Engineer: The target is 4-diphosphocytidyl-2-C-methyl-D-erythritol kinase from Aurantimonas, possibly a single domain of it: MGAAAAPISGRKPFRGMAPKGYRLRMMEPGEAEALLAIRHAAAKPGAQPLAMAEFIRLLLAHEVYVAVAKREDRAVGYAVAGGQGPIYWLVEHNVAPDHRGRGVGTALLDAVTRRARWFGHRTLALAGPVGQDGDASFFRHCGFMPMSRAELPLRPDRDPPPETPVVAATVMVKRL

The starting binder is a nanobody, numbered sequentially along its chain: EVQLVESGGGLVQAGGSLRLSCVASGITIDRNILAWYRQPPGNERDWVATISRSSTFYADSVKGRFTVSRDNAKNTLYLQMNSLEPEDTATYYCWDFDSSIWGQGTLVTVSS

Predicted structure:
Amino acid sequence: MGAAAAPISGRKPFRGMAPKGYRLRMMEPGEAEALLAIRHAAAKPGAQPLAMAEFIRLLLAHEVYVAVAKREDRAVGYAVAGGQGPIYWLVEHNVAPDHRGRGVGTALLDAVTRRARWFGHRTLALAGPVGQDGDASFFRHCGFMPMSRAELPLRPDRDPPPETPVVAATVMVKRL
Amino acid sequence: EVQLVESGGGLVQAGGSLRLSCVASGITIDRNILAWYRQPPGNERDWVATISRSSTFYADSVKGRFTVSRDNAKNTLYLQMNSLEPEDTATYYCWDFDSSIWGQGTLVTVSS
């Protein structure tokens, strides 16, 4: 596990957060194939697949949150996030289709949110399309609102760009 | 100290119009990112509209019917609400992004 993938100080916020039958944790070594399978299963028709090497680079550059179904003892959802100064960017947020509607997506978002607060980030932001089914509706109901990327409180000389570039002019944000 | 005070709520018939006001102090309204939210009875607070120096944004449920604007001379944010529907019944709140300060809210009731 690379140092960027497993910051020690953030693990305590996971206690008591998952809905019954599920557990949240950070990604463990050897999980990239399982998480990519979730990504493919969650993808909308016509979405371009991501090659394994590209997916691994994404995971290694970020903090990766995993939801585990206790009965199956397997990953059924994940989120990928990383910081840029006062902003914590949510890059991916996917739940296996047969586990949707059970609070897993909300629990993953709660974990990301608590980690952002723990690190002192003031704003949680979506780096573009994150997940697939009704993404705008889900995040809107979780308190996100649209905002111009140019108006984010970033200082380019102090807040280097994230590993995954944000290209959309409009982003969805939640003040923490 | 930042303060936001909403007014202009009331009872209105479906199809009618209201204009809500949010008077600000402690901030300069032309520079801040401000939003309107609403909380329907028995439900959670829901985003309605955002205004920044460069852009305005609206929830899909209100596009074409609601307009957010500001009057810098009066340091006041407005929400013009047209073609009101019973589903628009809620307490409406003004909110400042940088300070995270909420106003106290103004109740809008739309009767059929």

Analyst: All structures and binding changes here are computed predictions of each variant's interface, not measurements.

Engineer: True or false: F to I at position 57, in CDR2, would cost the binder some of its binding.

Analyst: False; it is predicted to gain binding, and becomes the running best. F57 rests against the target's P146, M147 and T170, while I57 keeps only P146 and M147. The binder's R53 loses a backbone hydrogen bond to target E151, but its T50 gains a hydrogen bond to the P146 backbone and its S52 packs against E151. The smaller hydrophobic side chain may let the loop settle more snugly.

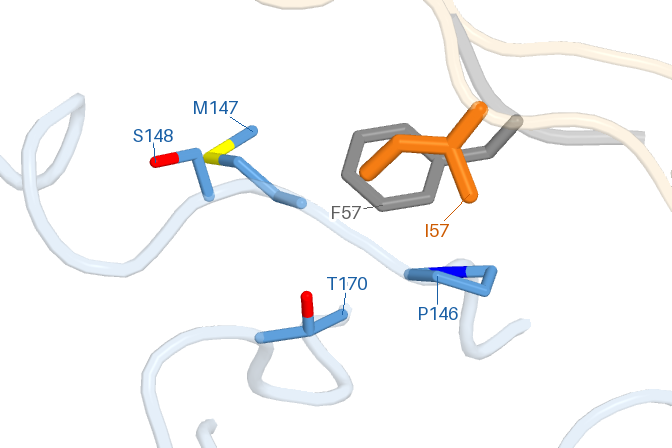
F to I at position 57, with the old side chain gray, the new one orange, and target residues P146, M147, S148 and T170 blue. Throughout, dashed lines are the polar contacts of just the one model drawn; a bond that most other predictions lack is treated as absent in the text.

Engineer: Is the effect of F to V at position 97, in CDR3, positive, negative or null for affinity?

Analyst: Strongly negative in the prediction, which no longer places the binder with confidence. F97 lies against the target's M145, M147, V173 and R175, and its backbone hydrogen-bonds to R175. Valine is probably too short to span that largely hydrophobic strand surface.

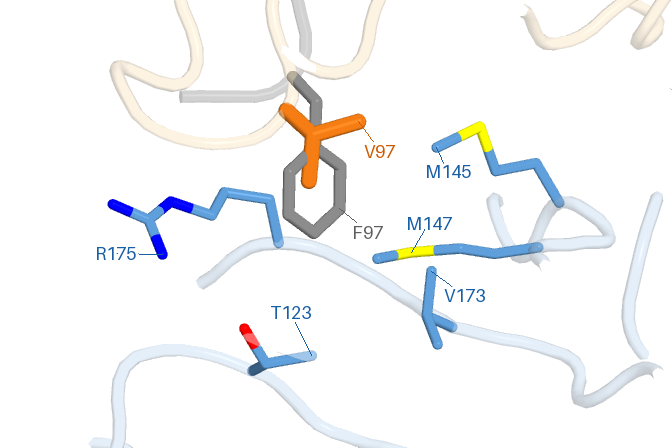
F to V at position 97, beside target T123, M145, M147, V173 and R175.

Engineer: If S to A at position 100 went into CDR3, would the complex be more or less stable?

Analyst: More stable, as modelled, so the mutation stays. S100 only grazes the target's R175, whereas A100 packs against it. Arginine has a hydrocarbon stem, which may suit a methyl group better than a hydroxyl.

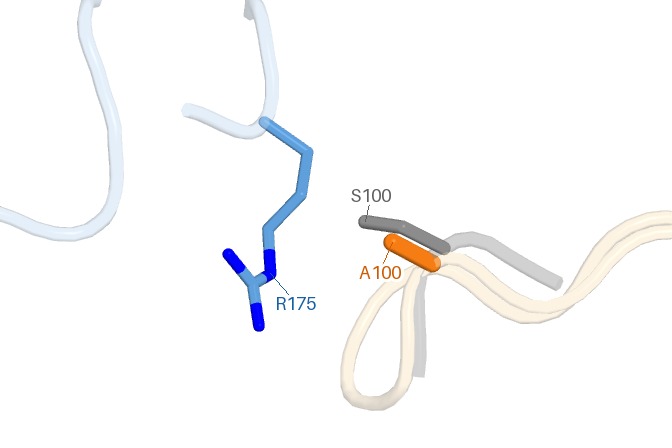
S to A at position 100, beside target R175.

Engineer: Does binding survive F to W at position 97 intact?

Analyst: Yes, and it is predicted to improve, making this the running best. W97 keeps phenylalanine's contacts with target T123, M145, M147, V173 and R175, including the backbone hydrogen bond, and also reaches K174. The broader ring seems to cover the patch more fully.

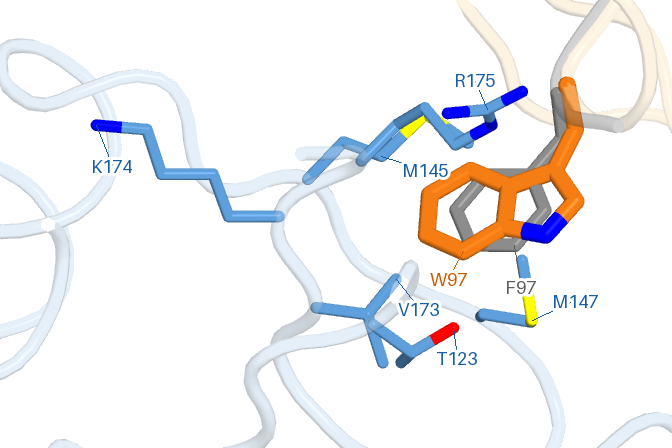
F to W at position 97, among target T123, M145, M147, V173, K174 and R175.

Engineer: True or false: W to M at position 97 would cost some binding.

Analyst: True, the predicted loss is large, and tryptophan stays. M97 retains the backbone bond to target R175 but packs only on M147 and V173. Elsewhere, binder T50 picks up target M145, and binder W47 loses a backbone hydrogen bond to target R140. Hydrophobicity alone seems insufficient: a flexible chain cannot supply a ring's flat face.

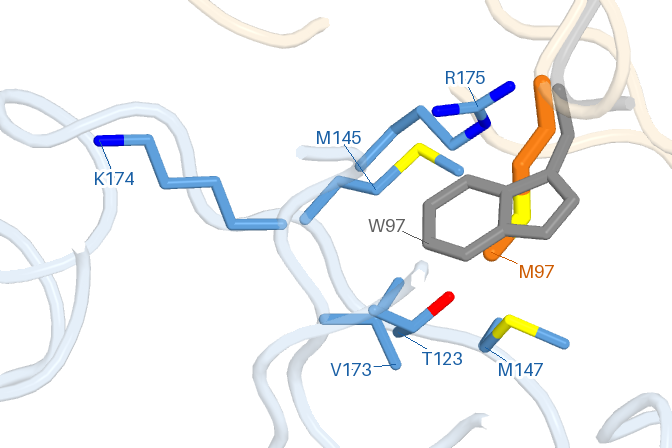
W to M at position 97, among target T123, M145, M147, V173, K174 and R175.

Engineer: What about A to W at position 35, in CDR1: positive, negative or null?

Analyst: Predicted to be strongly negative, so it is dropped. A35 makes only glancing contact with the target's M145, and with tryptophan there is no reliable binding arrangement. There is probably too little room for so bulky a ring.

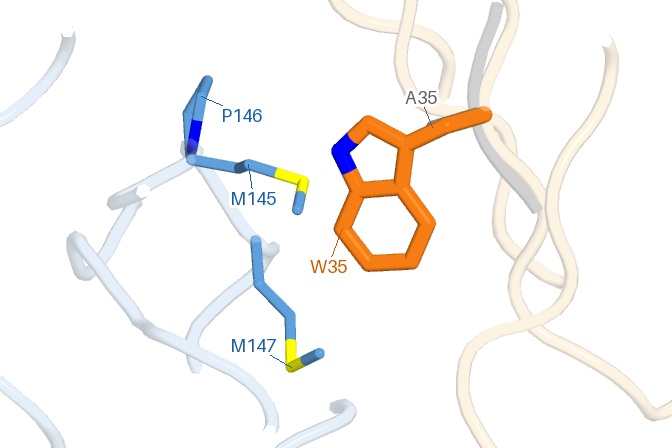
A to W at position 35, near target M145, P146 and M147.

Engineer: Would S to F at position 99, in CDR3, make the complex more or less stable?

Analyst: Less stable, by the prediction, so serine stays. Both side chains merely brush target R175, so the ring adds no useful packing. Binder W47 also loses its backbone bond to target R140, but the contacts don't clearly explain the decline.

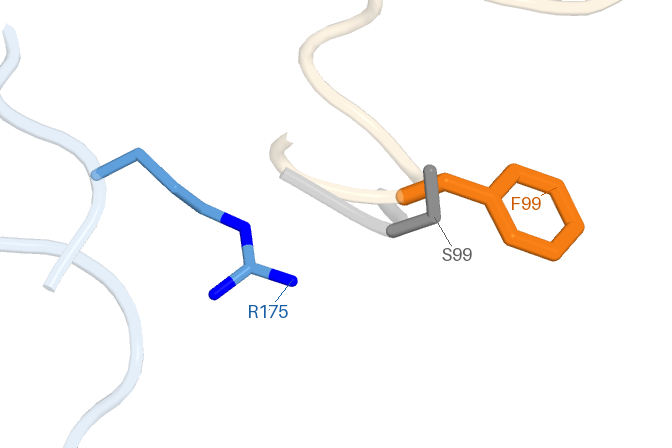
S to F at position 99, near target R175.

Engineer: Does binding survive S to R at position 52, in CDR2?

Analyst: No, it is predicted to weaken sharply, and the mutation is discarded. S52 packs against and hydrogen-bonds to E151, on a target helix. Arginine could in principle pair with that glutamate, yet no confident complex emerges. The spot may be too tight for a long side chain, whatever its charge.

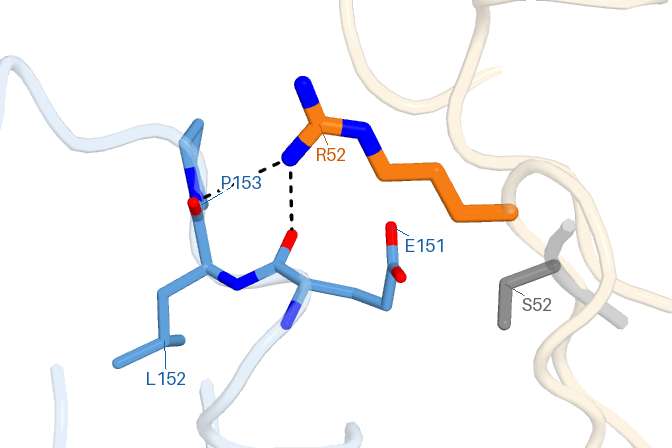
S to R at position 52, near target E151, L152 and P153.

Engineer: True or false: combining I to M at position 33, T to I at position 50 and D to Q at position 98 would cost some binding.

Analyst: True, predicted binding falls, and none is kept. In CDR1, M33 still meets target M147 but trades E151 for M145. I50 packs on M145 and P146 but lacks threonine's hydroxyl, and the bond to the P146 backbone goes. Q98 keeps a backbone hydrogen bond to target R175 and loses the one to R122. The lost polar contacts may matter, though no single mutation can be blamed.

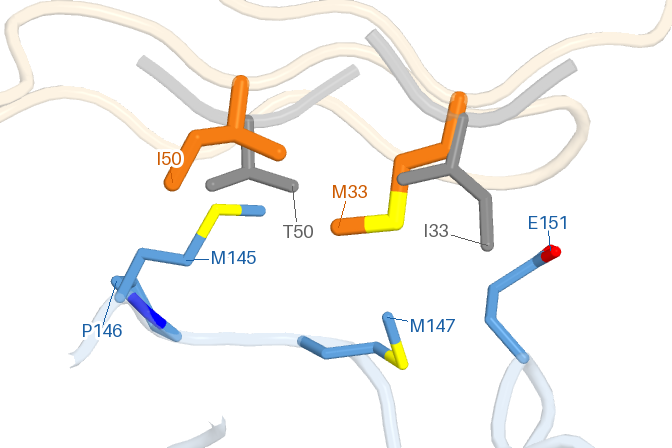
I to M at position 33 and T to I at position 50, beside target M145, P146, M147 and E151.

Engineer: Is W to H at position 97 positive, negative or null for affinity?

Analyst: Negative, by a wide predicted margin, so the running best stands. H97 holds on to target M145 and R175, backbone bond included, but gives up T123, M147, V173 and K174. Histidine is aromatic, but probably too small and polar for this surface.

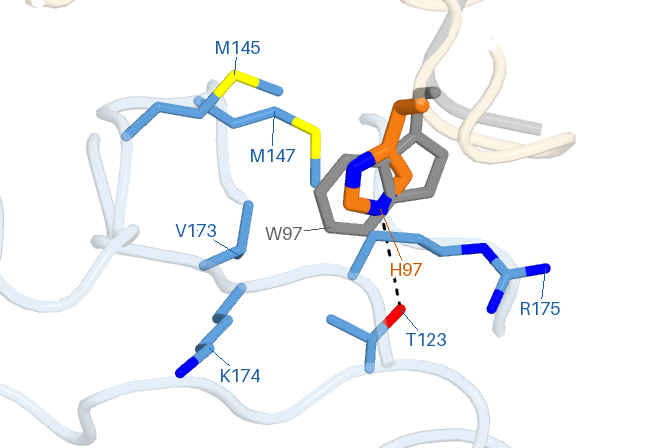
W to H at position 97, among target T123, M145, M147, V173, K174 and R175.

Engineer: With D to S at position 30, I to V at position 33 and S to G at position 55, is the complex more or less stable?

Analyst: More stable in the prediction, and all three enter the running best. Position 30 has no lasting target contact either way. V33 packs on target M147 and E151, as isoleucine does, and G55 gives up a faint touch on S148. Binder W47 loses its backbone bond to target R140, so that bond appears dispensable. The contacts don't explain the gain, and the credit belongs to the set.

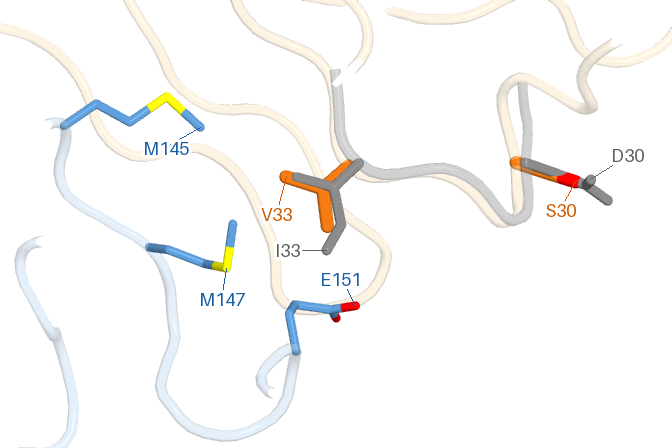
I to V at position 33 and D to S at position 30, with target M145, M147 and E151.

Engineer: Does binding survive V to L at position 33, S to P at position 99 and A to I at position 100?

Analyst: No, it is predicted to weaken greatly, and the set is dropped. L33 and I100 keep their predecessors' partners, while P99 loses the light contact with target R175. Binder D98 swaps its backbone hydrogen bonds to target R122 and R175 for salt bridges with them. Proline may reshape CDR3, but the mutations can't be separated. New salt bridges evidently don't guarantee a better design.

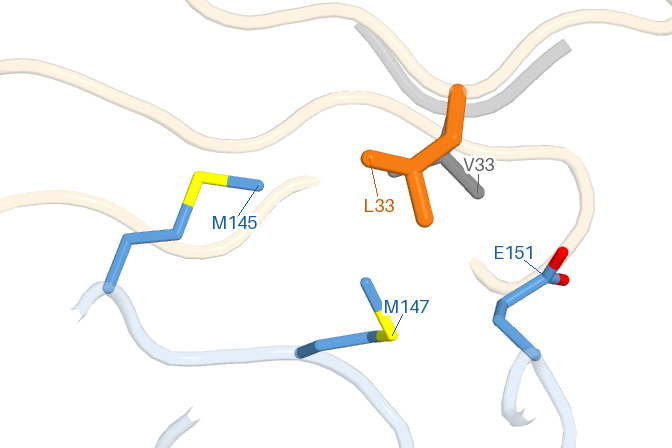
V to L at position 33, beside target M145, M147 and E151.

Engineer: True or false: W to V at position 95, in CDR3, would cost some binding.

Analyst: True, binding is predicted to drop, so tryptophan remains. W95 packs on target M145 and R175, while valine makes no steady contact. Binder A35 now meets M145, but W97 loses target T123 and D98 loses its backbone bond to R122. The large ring probably both covers the target and supports its loop.

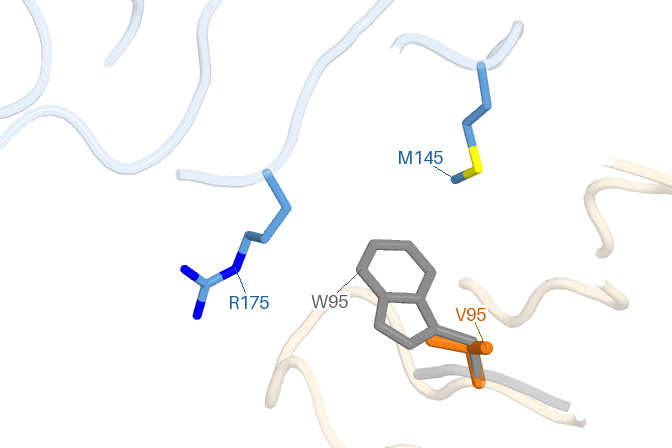
W to V at position 95, beside target M145 and R175.

Engineer: Taken together, are S to R at position 52, W to Y at position 97 and S to G at position 99 positive, negative or null?

Analyst: Strongly negative, as computed, and none is carried forward. The binder has no dependable placement, so no new contacts can be read. Arginine at 52 has the same effect alone and could account for this, which leaves tyrosine and glycine unjudged.

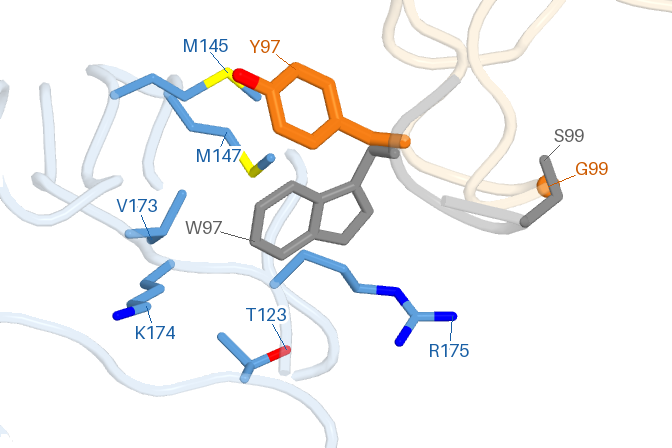
W to Y at position 97 and S to G at position 99, laid onto the earlier design's pose, with target T123, M145, M147, V173, K174 and R175.

Engineer: Would S to T at position 99 leave the complex more or less stable?

Analyst: About equally stable in the prediction, so the running best is unchanged. Threonine, like serine, only skims target R175. Binder D98 loses its backbone bond to target R122 at no evident cost. A small polar replacement seems tolerated here.

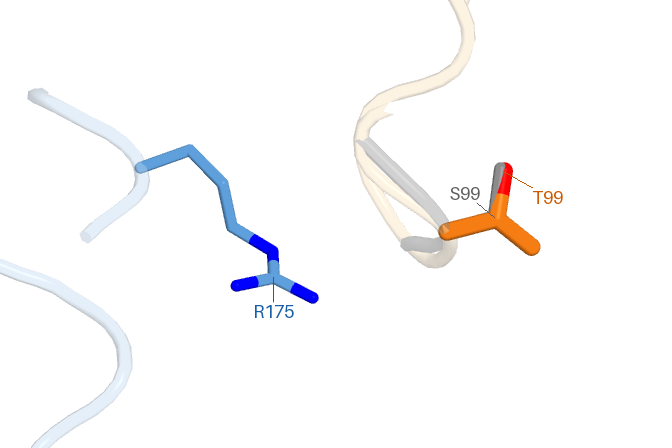
S to T at position 99, near target R175.

Engineer: Which design comes out best overall?

Analyst: The one carrying S30, V33, G55, I57, W97 and A100. It is predicted to bind far better than the start, with a confidently modelled interface: EVQLVESGGGLVQAGGSLRLSCVASGITISRNVLAWYRQPPGNERDWVATISRSGTIYADSVKGRFTVSRDNAKNTLYLQMNSLEPEDTATYYCWDWDSAIWGQGTLVTVSS

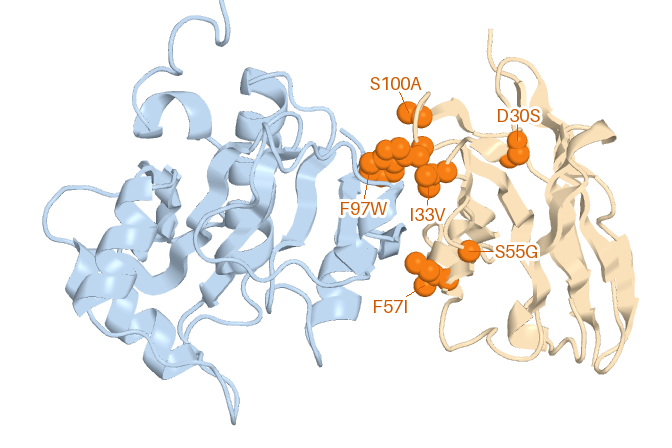
The final complex, with the target pale blue, the binder pale orange and side chains that differ from the start as orange spheres.

Engineer: So what does this target want from a binder?

Analyst: The predictions favor broad hydrophobic cover of its strand surface around M145, M147, V173 and R175. On the binder, that means a large aromatic at 97, with tryptophan the best tried, and tryptophan at 95. Framework Y37 and W47 also pack on target M145, though neither is varied.

Around this core, the predictions favor modest side chains: isoleucine at 57 against target P146 and M147, alanine at 100 against R175, and alanine at 35. The best design also has valine at 33, serines at 52 and 54 against target E151, T50 bonding to the P146 backbone, and D98 bonding through its backbone to R122 and R175, although not all are tested separately.

The predictions argue against shrinking 95, putting valine, methionine or histidine at 97, and adding bulk such as tryptophan at 35, arginine at 52 or phenylalanine at 99.